Q: The target is the PTS EIIA type-2 domain of the multiphosphoryl transfer protein from Xanthomonas campestris pv. campestris.

Target sequence: APVTPDLVRLRATARDKDDAIAQAAQLLVAAGCVAPGYDASMRRREGLANTFLGHGLAIPHGVGEDRHLVRRDGIAVLQLPEGVEWNPGQTTRLVVGIAAQSDTHITLLRRLTRLIQDPAQLEALFTTDDPAVIVAALTGD

Starting minibinder: MKSPEEIYEFLEKLGINPISLVQFAYDMGDDEEAEKRIREELKEMLEEIKEKYGLDFDVDKVVDYIIEKASQ

This is the structural model for those sequences.
């Protein structure tokens, strides 16, 4: 599976959106999922159109032209209990950074929209001490 | 029966950003396969929402609307 406990960073803080994206990219680099420099691709993509999915979730990812920087699929999760402003009036508390060589992770988006519709489950992801809870939610077990 | 625009606004009230979903699909895949995959995913999402909230709308027309709006 593209998300594993070592790709989950719990109880993080971010100074701003760019810092949050950089932390997610560093998880992907450290796990061997992307080449160094993927953070710049993710920031560029965010500048074209923000990746806020709704209700505290954002899905930063690189531009399509930089797919060659993806060495293997990986989904990094940065849990921000205090949040970070993503856009005016929109706070992100779970950053789901995606590195993919194909669109096979698109079903993740349907799982995320189900989470948006379930505030109690979403709050559990924002506050859990157990990375397995986040992994299970994103993979559908 | 709700129009595609009304359903789009309803999704936004639920906190769902449908444009971001479409953009992700095009970023991660080849254009033809990406559109096929995102249409399938949007259809399933909308069918679930239609049932959950008891709404009456044409799912395919709403999918078309979302795809067109994302291309702007």

A: Every structure and effect on binding here is a computed prediction, presumably a reasonable guess, but not a measurement.

Q: The first swap in the binder is M28F. Met28, on helix 2, rests against target His61 and Ala100, and its backbone hydrogen-bonds to target Arg67. What happens?

A: The variant scores about level with the start, which remains the baseline. Phe28 keeps the Arg67 and Ala100 contacts but trades His61 for target Ser102 and Asp103, perhaps an even exchange.

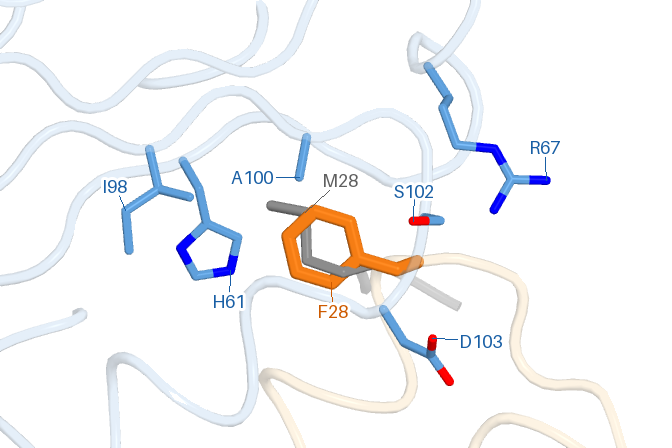
M28F is shown with the old side chain in gray, the new one in orange, and target residues, including His61, Arg67 and Ala100, in blue. The close-ups each come from a single predicted structure, whose polar contacts are dashed; the text follows the consensus of the predictions, so the two can differ.

Q: What about D27T/E41W? Binder Asp27 forms a salt bridge with target Arg45 and a hydrogen bond with His61. Binder Glu41, on helix 3, touches target Ile106 and pairs with Arg110.

A: Together they are computed to be neutral, and neither is kept. Thr27 hydrogen-bonds to Arg45 and His61 without the salt bridge, while Trp41 covers target Ile106, Leu109 and Arg110. The binder also shifts position, making the separate effects hard to read.

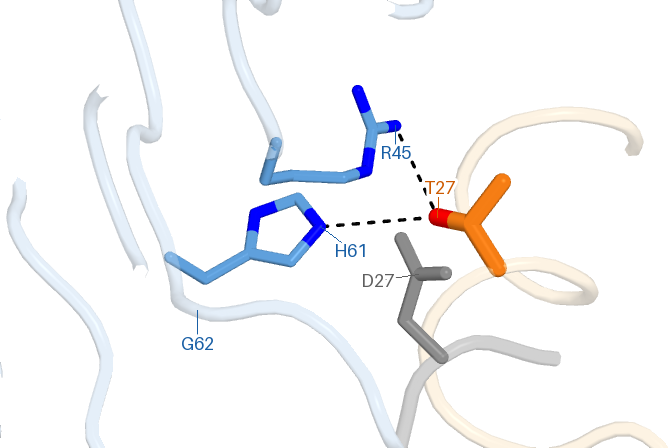
D27T is shown with target Arg45, His61 and Gly62.

Q: And if E41I alone replaces that glutamate beside target Ile106 and Arg110?

A: This is expected to be a stronger binder and becomes the baseline. Ile41 lies against target Leu109, Arg110 and Thr113. A branched hydrocarbon probably suits this partly nonpolar face of the target helix well enough to outweigh the lost salt bridge.

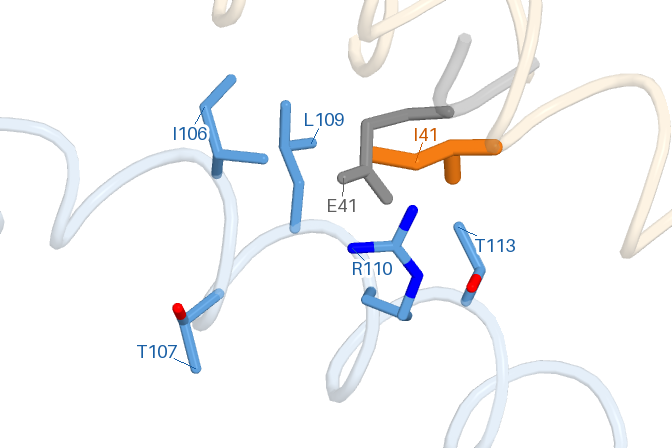
E41I is shown with target Ile106, Leu109, Arg110 and Thr113.

Q: Binder Leu21, on helix 2, now touches target Leu53, Leu109 and Thr113. How does L21V fare?

A: It scores below the baseline. Val21 still meets Leu109 and Thr113 but loses Leu53. The shorter side chain may fill the space less well, and valine is also less comfortable in a helix.

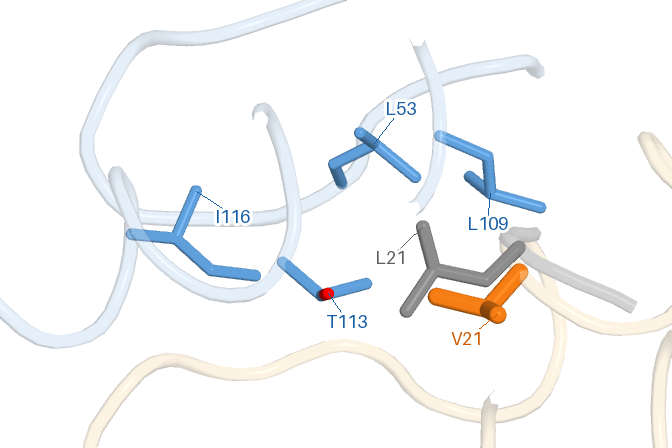
L21V is shown with target Leu53, Leu109 and Thr113.

Q: Next is A25L/E44T. Binder Ala25 only grazes target Leu109, and binder Glu44, on helix 3, forms a salt bridge with target Arg110. What is the result?

A: The pair is computed to be unfavorable. Leu25 settles against Leu109, but binder Ile41 loses its contact there, and Thr44 hardly reaches target Arg110 or Arg114. Either crowding or the missing charge could be responsible.

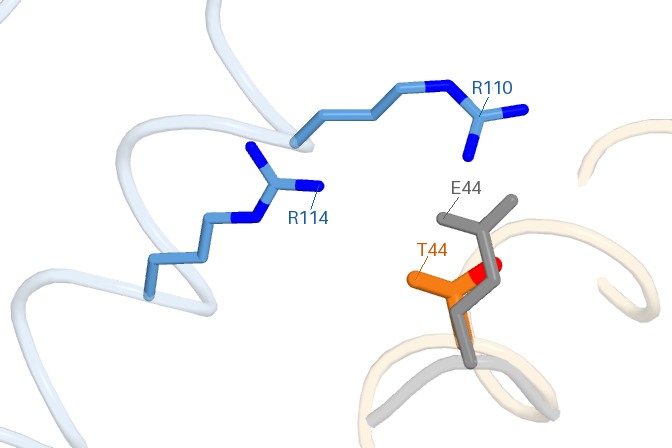
E44T is shown with target Arg110 and Arg114.

Q: What does F24Y/E48N do? Binder Phe24, on helix 2, sits among target Ile59, His61, Ile98, His105 and Leu109. Binder Glu48, on helix 3, pairs with target Arg114 and hydrogen-bonds to Gln117.

A: It scores above the baseline, and both swaps carry forward. Tyr24 occupies the same pocket, while Asn48 only brushes Gln117. Binder Glu44 picks up the salt bridge to Arg114. That rearrangement may help, but this variant cannot separate the two swaps.

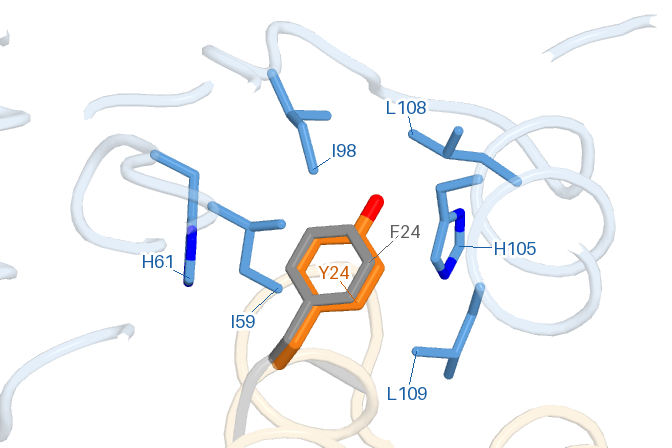
F24Y is shown with target Ile59, His61, Ile98, His105 and Leu109.

Q: With binder Tyr24 in that pocket, what comes of Y24H?

A: A weaker binder is expected. His24 hydrogen-bonds to target His61 but no longer reaches Ile98. The pocket seems to value a larger, more hydrophobic ring over the added polar contact.

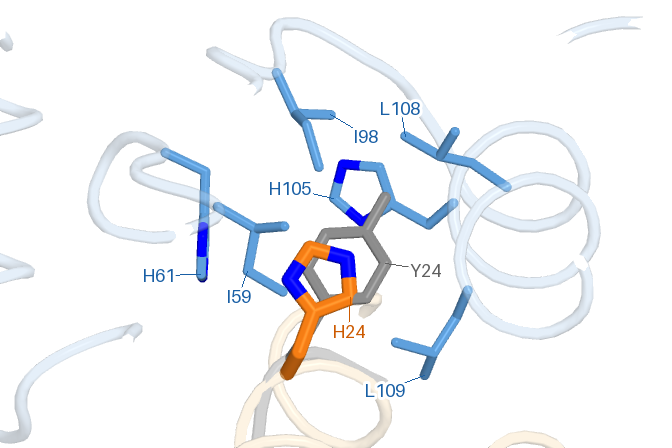
Y24H is shown with target Ile59, His61, Ile98 and His105.

Q: And Y24F, which takes the hydroxyl off the same ring?

A: The variant scores about even with the baseline, so Tyr24 stays. Phe24 touches the same target residues. The hydroxyl appears dispensable here, which points to E48N as the likelier source of the earlier gain.

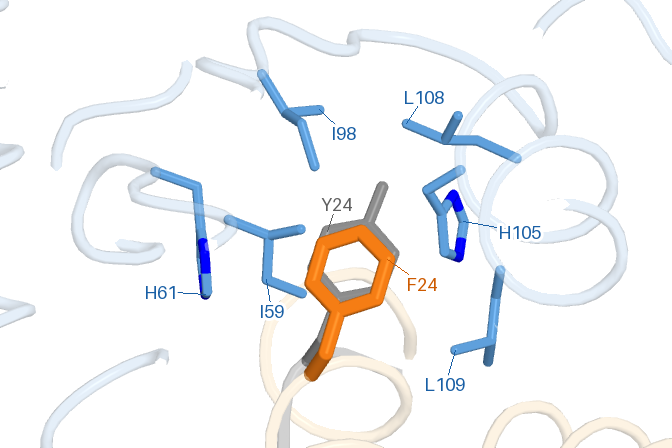
Y24F is shown with target Ile59, His61, Ile98 and Leu109.

Q: How about M28F/G29D? Binder Met28 now touches target His61, Ala100 and His105, while Gly29, in the binder loop that follows, has no lasting contact.

A: The combination is computed to be slightly favorable and becomes the baseline. Phe28 adds target Ile98, Asp29 hydrogen-bonds to target His105, and binder Tyr24 gains a hydrogen bond to that histidine's backbone. M28F alone is neutral in the starting design, so the small gain may come from Asp29 or from the ring's new surroundings.

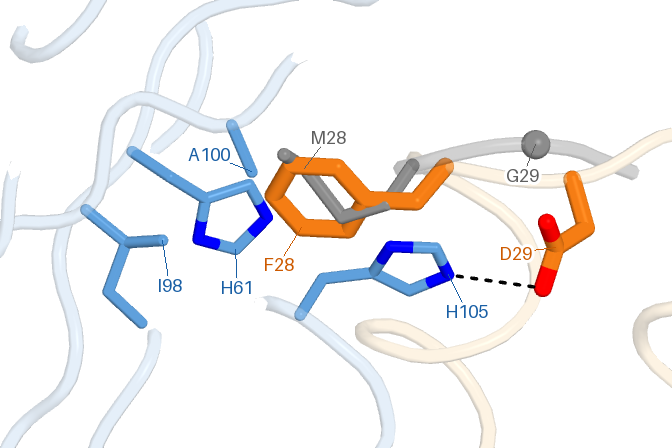
M28F/G29D is shown with target His61, Ile98, Ala100 and His105.

Q: Binder Gln23, on helix 2, only skims target Arg45, Ala49 and Asn50. What does Q23I give?

A: It scores below the baseline. Ile23 makes little contact itself, while binder Phe28 loses target Ala100 and binder Glu44 loses its salt bridge to target Arg110. Isoleucine may suit this helix position poorly, though its own contacts do not explain the drop.

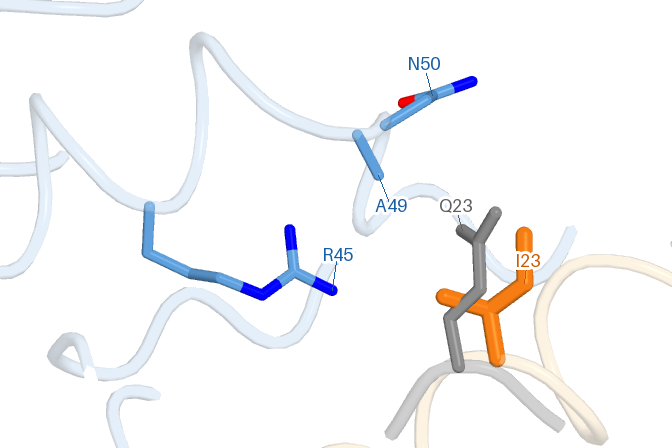
Q23I is shown with target Arg45, Ala49 and Asn50.

Q: What if Q23W replaces that same lightly engaged glutamine?

A: Predicted binding is about unchanged, and Gln23 stays. Trp23 leans on target Ala49, so there seems to be room for bulk at this edge, with little reward for it.

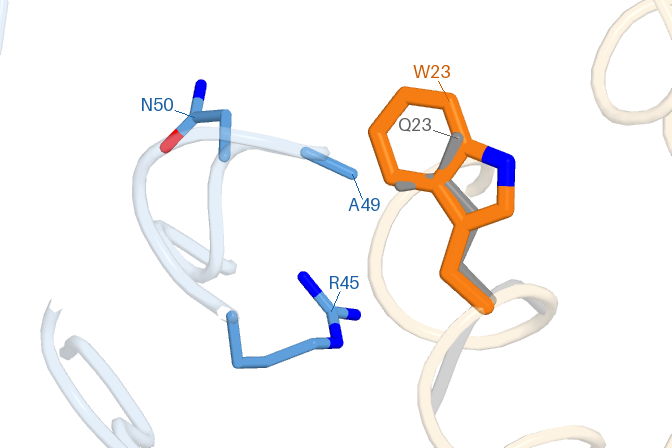
Q23W is shown with target Arg45, Ala49 and Asn50.

Q: Binder Asp29 hydrogen-bonds to target His105. How does D29Y turn out?

A: The swap is computed to be unfavorable. Tyr29 instead hydrogen-bonds to target Asp103 and the backbone of Ile106, and the binder's Tyr24 and Phe28 no longer pack against His105. Loosening the fit around that histidine probably costs more than the new bonds return.

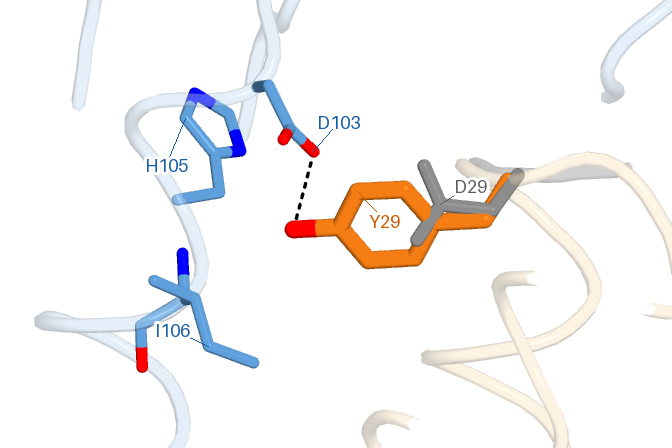
D29Y is shown with target Asp103, His105 and Ile106.

Q: E5K/D60E changes binder Glu5 on helix 1 and Asp60 on helix 4, neither in regular contact with the target. What follows?

A: The variant scores alongside the baseline and is not kept. Lys5 and Glu60 also stay clear of the target, which probably explains why even a charge reversal passes unnoticed.

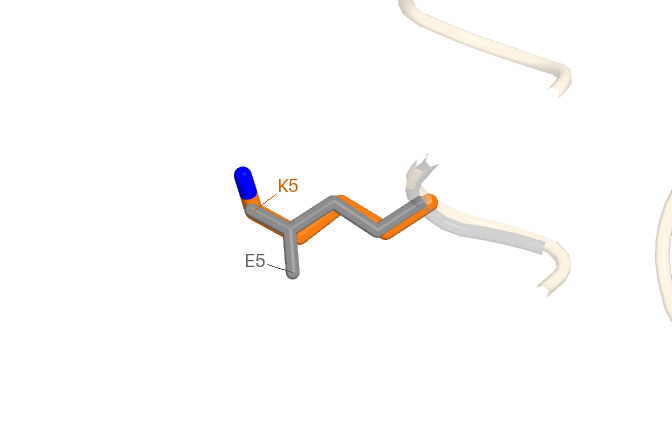
E5K is shown, with no target residue near enough to draw.

Q: What about Y24F/F28M? Both binder rings touch target His61, Ile98 and His105, with Tyr24 also bonding to the His105 backbone and Phe28 reaching Ala100.

A: This is expected to be a slightly weaker binder. Phe24 keeps the packing but cannot make the hydrogen bond, and Met28 loses Ile98 and Ala100. Either loss could contribute.

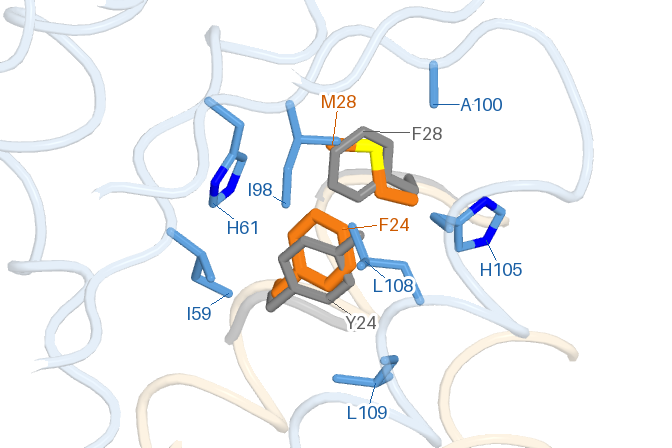
Y24F/F28M is shown with target His61, Ile98, Ala100 and His105.

Q: In the current baseline, binder Leu21 lies against target Leu53 and Ile116. What does L21M do?

A: It scores above the baseline and is carried forward. Met21 rests on target Leu109 and Thr113 instead. Valine touches those same residues yet fares worse, so the benefit may lie in how a longer, flexible side chain fits against them.

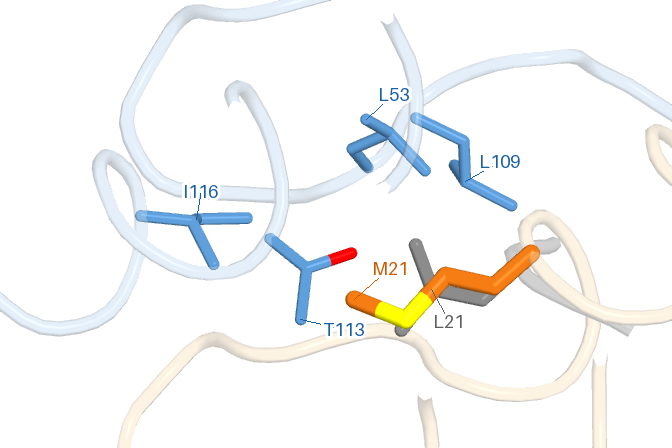
L21M is shown with target Leu53, Leu109, Thr113 and Ile116.

Q: Binder Ser20, on helix 2, hydrogen-bonds to the backbone of target Asn50 and Phe52. What happens with S20A?

A: The swap is computed to be neutral, so Ser20 stays. Ala20 loses those bonds and only brushes the target loop. They may be worth little more than bonds to water, or new salt bridges from binder Glu40 and Glu44 to target Arg110 may compensate.

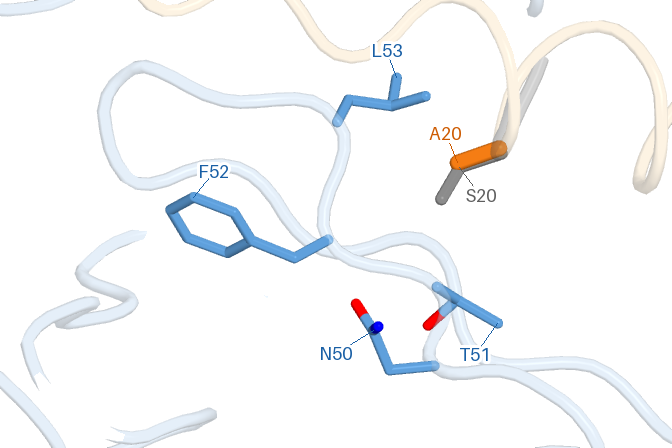
S20A is shown with target Asn50, Thr51, Phe52 and Leu53.

Q: And F28N, where binder Phe28 contacts target His61, Ile98, Ala100 and His105?

A: The variant is expected to be a weaker binder. Asn28 keeps the backbone hydrogen bond to target Arg67, but its packing shrinks to His105. A small polar amide probably leaves this nonpolar patch poorly covered.

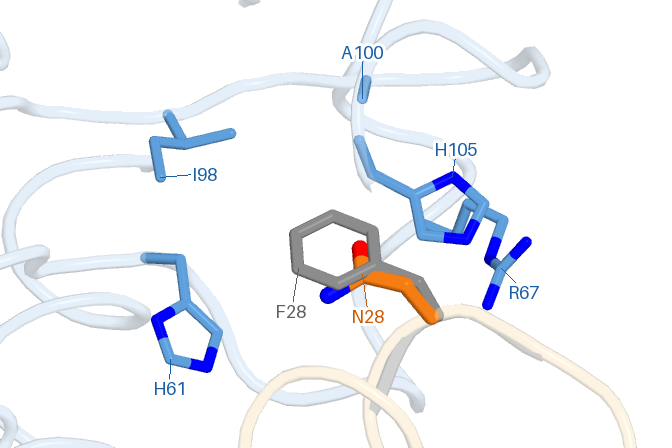
F28N is shown with target His61, Arg67, Ile98, Ala100 and His105.

Q: D30P/K36R alters binder Asp30 in the loop and Lys36 on helix 3, both without a stable target contact. How does it compare?

A: It scores about the same, and the baseline stands. Neither Pro30 nor Arg36 engages the target, and the loop apparently tolerates proline.

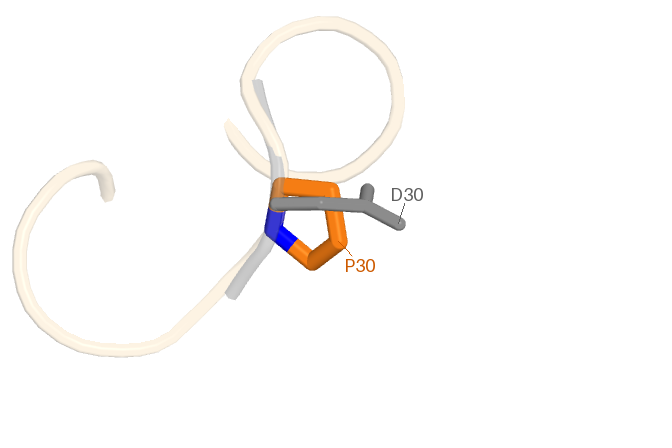
D30P is shown, with no target residue close enough to include.

Q: Which design comes out best overall?

A: The one carrying L21M/F24Y/M28F/G29D/E41I/E48N. It scores far above the start, and its interface is predicted with confidence.

Final sequence: MKSPEEIYEFLEKLGINPISMVQYAYDFDDDEEAEKRIREILKEMLENIKEKYGLDFDVDKVVDYIIEKASQ

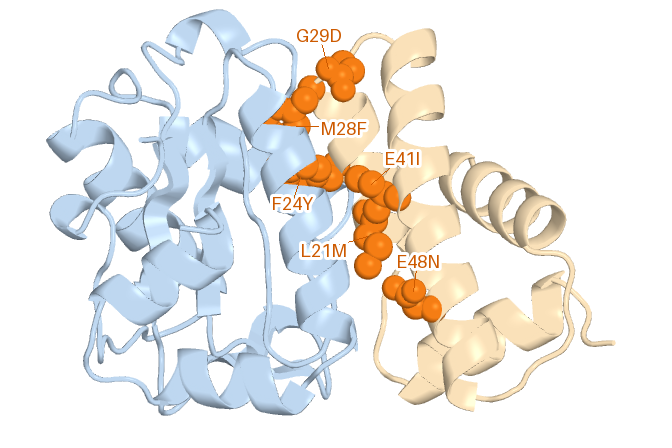
The whole final complex is shown with the target in pale blue, the binder in pale orange and the side chains that differ from the start as orange spheres.

Q: What does this target want from a binder?

A: The predictions favor aromatic rings at binder positions 24 and 28, covering the patch formed by target Ile59, His61, Ile98, Ala100, His105 and Leu109. Tyrosine or phenylalanine serves at 24, and phenylalanine at 28 brings a slight gain together with Asp29, which bonds to His105. They also favor methionine at binder position 21 and isoleucine at 41, both against target Leu109 and Thr113.

Polar contacts surround this core. Binder Asn17 and Ser20 hold the backbone of the target loop around Phe52, though the serine appears replaceable. Binder Asp27, Arg37 and Glu44 pair with target Arg45, Asp103 and Arg114, respectively. A salt bridge is not always worth keeping, since the best design gives up those at binder positions 41 and 48.

The predictions argue against smaller polar residues at binder positions 24 and 28, valine at 21, isoleucine at 23, tyrosine at 29, and Leu25 combined with Thr44. The variants that change only residues away from the interface make no appreciable difference.